# Side-chain substitutions in a minibinder against a CPXCG motif-containing protein

The surface covered by the binder consisted mainly of β-strands, with exposed backbone, hydrophobic side chains and several acidic residues. It belonged to a CPXCG motif-containing cysteine-rich protein from the Alteromonas/Salinimonas group, and the sequence used may represent one domain of that protein. All structures and binding effects described here were computed, and none was measured experimentally.

Target sequence: MNANEQHEYMCPHCNHINEIEHDCIRNMYKEQYTKCSECGANLEIVPADGIGDQINLVVSVAAPDNAIS

Starting sequence of the 93-residue minibinder: QSLYRRVLKLFRKNGKSIHERAFDEYKKTGEKIVEIIATLPDSGEVVNIRAEMIDEPNLTLKFYINLKGLRVEIMMTLMKSGTWSTPARRLPN

This is the structural model for those sequences.
């Protein structure tokens, strides 16, 4: 294992549990975009504070035409 | 002016965040429903939050938030990996 941390998040559209590498979410409160591996929904992921030193991934469905806003 | 972006300010640490306050109160009292009045750190906006602790099948903090007449429900669930997941839905403006 190359010491890459994986973080789980639930798709808000289909409830599928997805994973994202820690390197993709290092910038707290900086939105990242990905697709759900199951339903293909475009997702916006914002890393936020969890409890203690844990990470909370706030995930919403991103509209395709809202990539700029 | 996404509703979820307004909510994200409540999870930012500037002191003790709303989720830590809710969890601490739950640990202290054992009550599964906690009411919190919080001030957004960036705007000074006052929000009323009802937090509910659900511990099966996964530990979940469910927040009922009133933001200037908008009522928001969000869930913050502890995944097996130790990461919290908060599925949020954008509401029509």

In the starting model, the binder's fifth strand paired through backbone hydrogen bonds with target I55, L57 and V59. Its first helix lay across target E44, V46 and the segment around I51. Each round applied substitutions to the best design so far, called the baseline, and was judged against it.

## 1. P57K

The loop substitution P57K ranked worse and was discarded. Binder P57 had made no steady contact with the target, yet with lysine the model could not place the binder confidently. Proline restricts the backbone and may have supported the loop's shape, although the contacts offered no explanation.

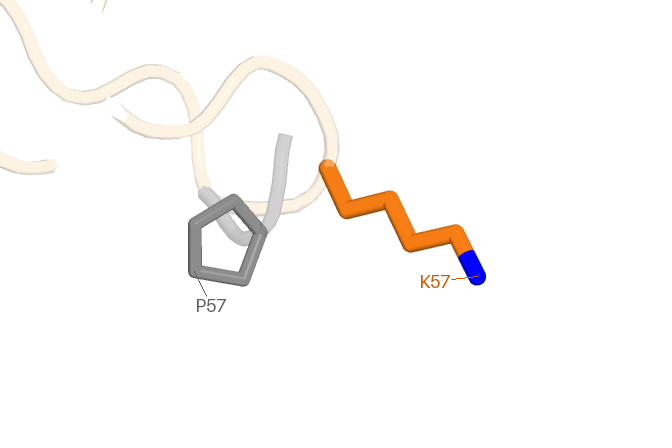
The site of P57K, with no target residue near enough to draw; close-ups show old side chains in gray, new ones in orange and target residues in blue. Here and below, any dashes link polar atoms that lie close in one sampled model; the text follows the consensus of the predictions, so the two can differ.

## 2. K13R, S85T and P87A

Together, K13R, S85T and P87A had a positive predicted effect and formed the new baseline. In the first helix, R13 gave up the contacts that lysine had made with target D49 and G52. In the fifth strand, T85 still rested against target Y9 but hydrogen-bonded to the backbone of L57 in place of M10. Binder A87 kept proline's contact with target P12 and also reached M10.

The binder shifted as well: its L8 moved from target V58 to S60, and its R12 from Y29 to V46 and V58. Alanine generally suits a strand better than proline, which may have helped, but no substitution was tested alone.

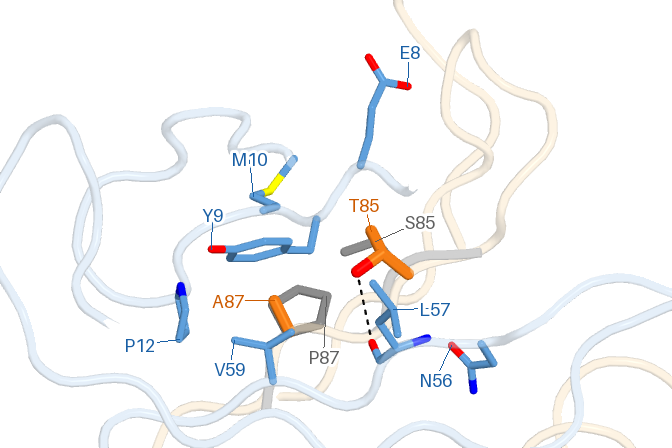
S85T and P87A beside target Y9, M10, P12 and L57.

## 3. I37T

I37T, in the first strand, ranked higher and was carried forward. Neither isoleucine nor threonine engaged the target steadily. The substitution made the position more polar while keeping a branched, strand-favoring side chain, but the contacts did not explain the gain.

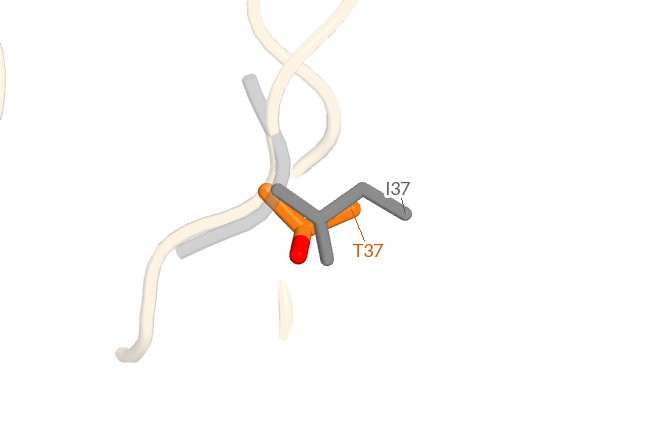
The site of I37T, with no target residue close enough to show.

## 4. D24E and K28R

With D24E and K28R in the first helix, the design was more likely to bind, by the model, and both were retained. Each preserved its charge, and neither position held a target contact before or after. Elsewhere, binder A87 settled against target M10 again. Glutamate favors helices more than aspartate does, so an indirect benefit was plausible, though the two effects could not be separated.

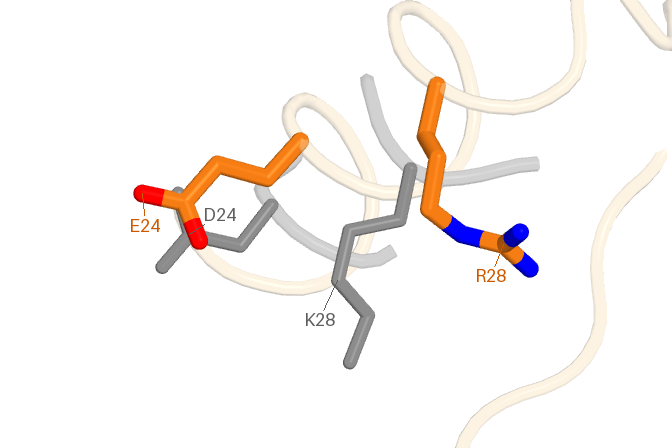
D24E and K28R, with no target residue within drawing range.

## 5. R12F, S81N and R89Y

The combination of R12F, S81N and R89Y ranked far lower and was rejected. In the baseline, binder R12 lay against target V46 and V58 and formed a salt bridge with E44. Phenylalanine kept the hydrophobic contacts and added A48, but could not pair with the acid. In the loop, N81 only grazed target E8, to which serine had hydrogen-bonded, while Y89 lay more fully against target P12 than arginine had.

Binder R5 gained a salt bridge with target E31, but the hydrogen bond from binder T83 to target H7 disappeared. The added packing apparently failed to compensate for the lost polar interactions.

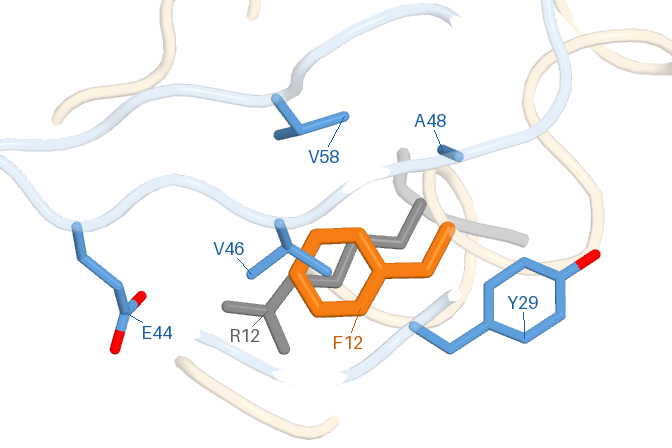
R12F among target Y29, E44, V46, A48 and V58.

## 6. V7I and E35T

V7I and E35T had a strongly negative predicted effect, and the baseline stood. Neither site, in the first helix and first strand respectively, contacted the target steadily in either form. Nevertheless, binder L8, K16 and T83 lost their packing against target S60, I51 and H7, in that order. A disturbance within the binder may have spread to the interface.

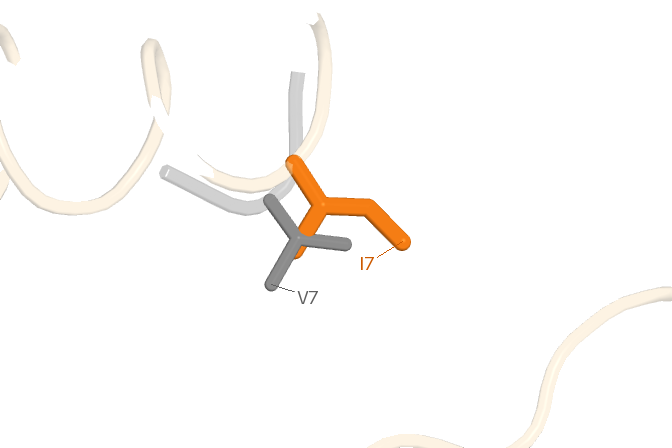
The site of V7I, with no target residue near enough to appear.

## 7. T83Y

T83Y left the design less likely to bind, by the model, and was not kept. In the fifth strand, threonine had hydrogen-bonded to target H7 and packed against H7 and L57. Tyrosine still touched H7, but lost the hydrogen bond and exchanged L57 for I55. This suggested that a short side chain, with its hydroxyl near the backbone, fitted better than an aromatic ring.

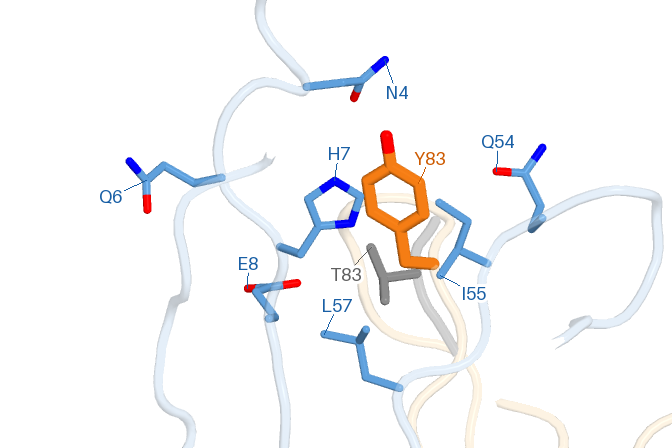
T83Y with target H7, I55, L57 and their neighbors.

## 8. V72A

The fourth-strand substitution V72A ranked lower and was set aside. Neither residue had a lasting target contact, so the interface did not account for the result. Alanine is smaller and favors strands less than valine, and may have supported the binder's sheet less well.

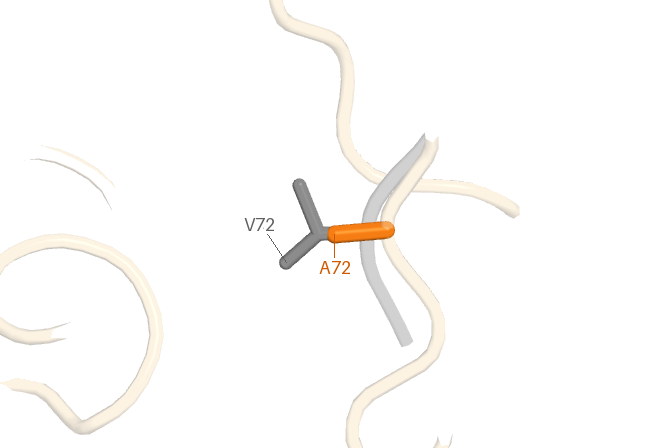
The site of V72A, with no target residue close enough to draw.

## 9. L67E

L67E ranked about the same, leaving the baseline unchanged. This third-strand position made no steady target contact as leucine or glutamate, and appeared to tolerate a charge in place of a hydrophobic group.

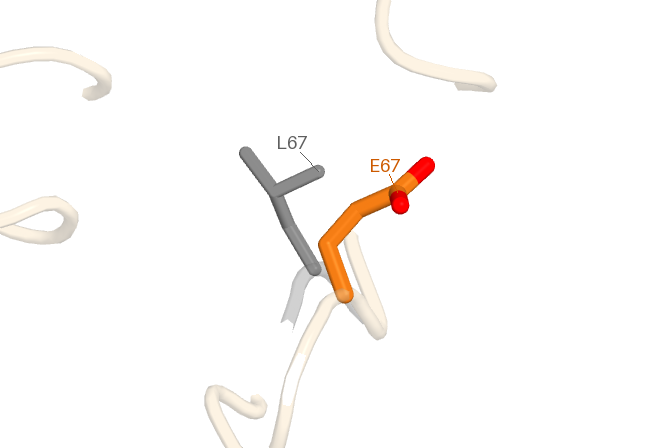
L67E, shown without target residues because none lies close enough.

## 10. E20K, L78K and T85S

E20K, L78K and T85S together ranked better and became the baseline. In the helix, K20 lost glutamate's glancing contact with target I51, while fourth-strand position 78 remained without a steady contact. The restored S85 kept the packing against target Y9 and the hydrogen bond to the M10 backbone, which threonine had by then also formed, but lost the bond to L57. Binder M79 gained contact with target Y9, and binder W84 lost contact with G50.

The added positive charge may have complemented the acidic target, although neither lysine formed a steady salt bridge with it. No single substitution could be credited.

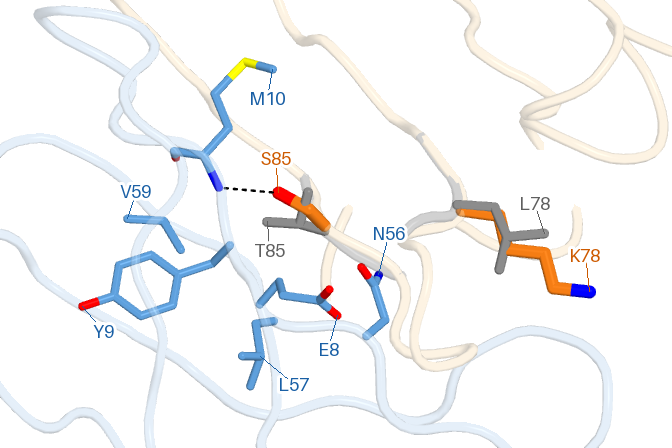
T85S and L78K, with target E8, Y9, M10 and L57 among the residues drawn.

## 11. L8F, K16Q and M79A

For L8F, K16Q and M79A, the predicted effect was strongly negative, and none was adopted. Binder L8 had rested on target S60, K16 on G50 and I51, and M79 on E8, Y9 and I17. The variant had no reliable placement on the target, so its contacts could not be compared. Added bulk at position 8, lost charge at 16 or the much shorter side chain at 79 could each have contributed.

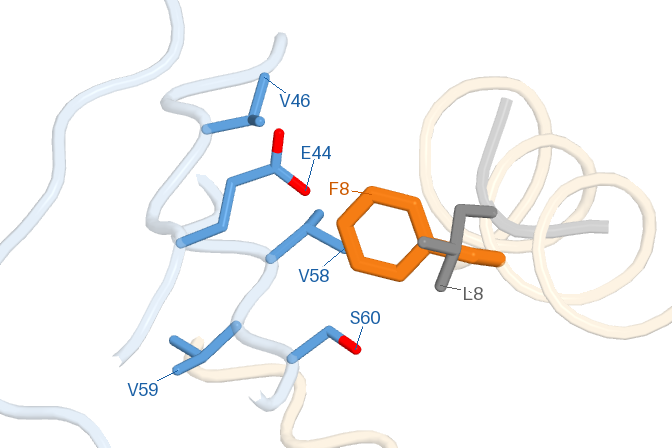
L8F near target V46, V58 and S60.

## 12. M79N, G82H and T86Y

The design carrying M79N, G82H and T86Y ranked far worse and was dropped. Again, the model found no convincing arrangement of the complex. Binder T86 had been central to the strand pairing, bonding through its backbone to target L57 and V59, hydrogen-bonding to N56 and packing against V58. Tyrosine may have been too large there. However, the variant also replaced the hydrophobic M79 and added a side chain at G82, which had skimmed target Q54, so the cause remained unresolved.

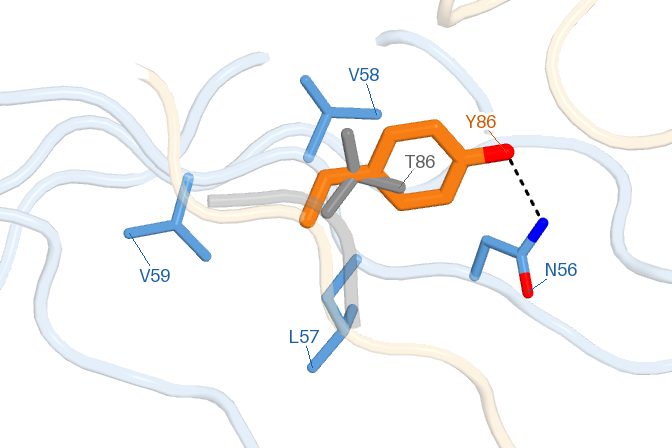
T86Y beside target N56, L57, V58 and V59.

## 13. E35T and K80S

E35T with K80S left the ranking essentially unchanged, and the baseline was kept. Binder position 35 again made no steady contact. In the loop, S80 formed backbone and side-chain hydrogen bonds to target E8, which lysine had only brushed, while binder M79 lost its contact with Y9. The new bonds thus brought no net predicted gain. The tolerance of E35T here pointed toward V7I as the difficulty in round 6, although the accompanying residues differed.

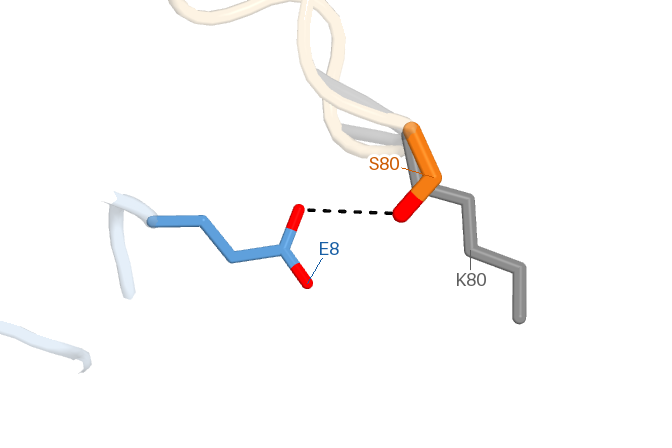
K80S next to target E8.

## 14. R12N and R89Y

R12N and R89Y made binding less likely, by the model, and were rejected. Binder N12 still packed against target V46 and V58 but lacked the salt bridge with E44. Y89, like arginine, made only marginal contact with target P12. As in round 5, the decline accompanied the loss of that salt bridge, suggesting that the charge mattered. Both variants also contained R89Y, however, so its contribution could not be excluded.

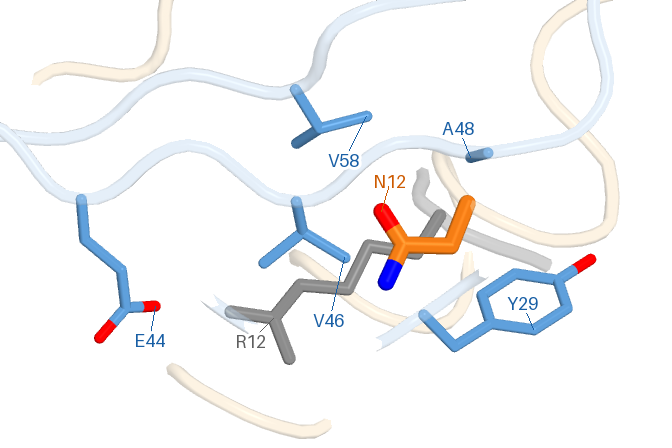
R12N with target E44, V46, V58 and nearby residues.

## 15. L8V, K80S and A87G

Combining L8V, K80S and A87G produced a design that ranked much lower and was not retained. Binder V8 lost leucine's contact with target S60 and scarcely reached V58. G87 gave up alanine's packing against target M10 and P12, leaving faint contacts with P12 and V59. S80 again bonded to target E8, but binder S81 lost its hydrogen bond to that residue. Since K80S had been tolerated in round 13, the shortened side chains at 8 and 87 were the likelier causes.

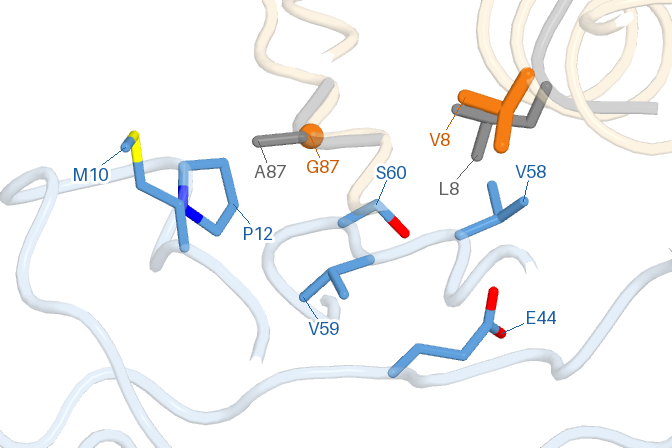
A87G and L8V near target M10, P12, V58 and S60.

## 16. S85I

S85I alone had a large negative predicted effect and was discarded. Isoleucine packed against target Y9 and M10 but lost the hydrogen bond to the M10 backbone. Binder M75 gained contact with target M10, while H19 and M79 lost theirs with I51 and Y9. Serine and threonine had both bonded to the target backbone from this position, suggesting that the hydroxyl was worth more than additional hydrophobic contact.

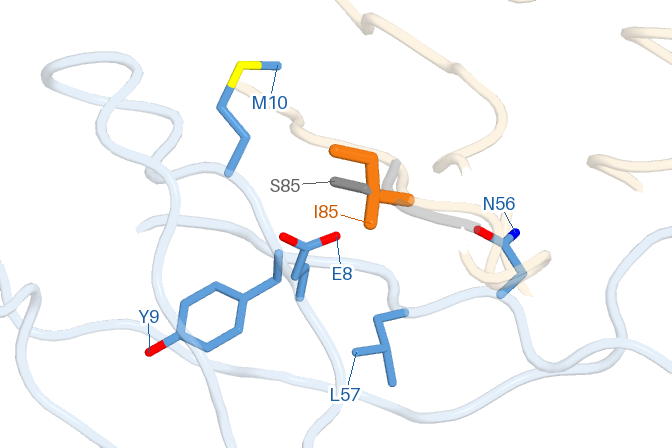
S85I beside target E8, Y9, M10, N56 and L57.

## The resulting design and the target's preferences

The best design was the baseline established in round 10. It ranked far higher than the start and had a confidently predicted interface. It carried K13R, E20K, D24E, K28R, I37T, L78K and P87A, with position 85 returned to serine.

Final sequence: QSLYRRVLKLFRRNGKSIHKRAFEEYKRTGEKIVEITATLPDSGEVVNIRAEMIDEPNLTLKFYINLKGLRVEIMMTKMKSGTWSTAARRLPN

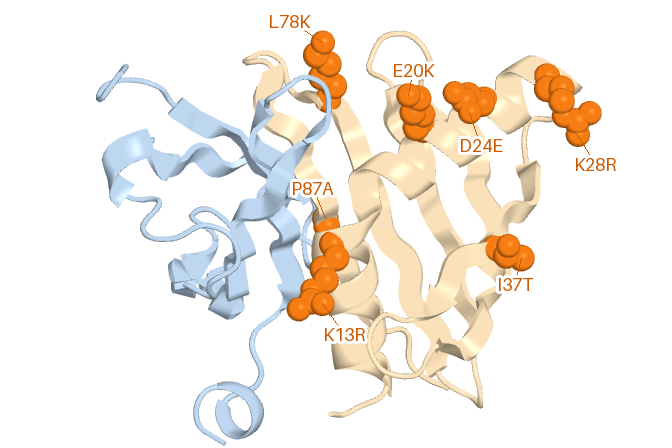
The final complex, with the target in pale blue, the binder in pale orange and side chains that differ from the start as orange spheres.

The predictions favored a binder that paired its fifth strand with the target, using the backbone of W84, T86 and A88 against target I55, L57 and V59. The clearest side-chain preference was for small hydroxyl-bearing residues at binder 83 and 85, reaching target H7 and the M10 backbone. Grouped substitutions gave weaker support for serine at 81 beside target E8, threonine at 86 beside N56, alanine at 87 against M10 and P12, and methionine at 79 against E8, Y9 and I17. Binder W84 packed against target I51 and N56 but was never varied.

On the helix, the favored design placed R5 and R12 against target E44, L8 against S60, and K16 and H19 against I51, although none was substituted alone. The predictions argued against bulky replacements for the strand's hydroxyl residues and, less directly, against removing the charge at 12 or shortening 8, 79 or 87. They also favored keeping binder P57 and V72, and perhaps V7, even though these made no steady contact with the target.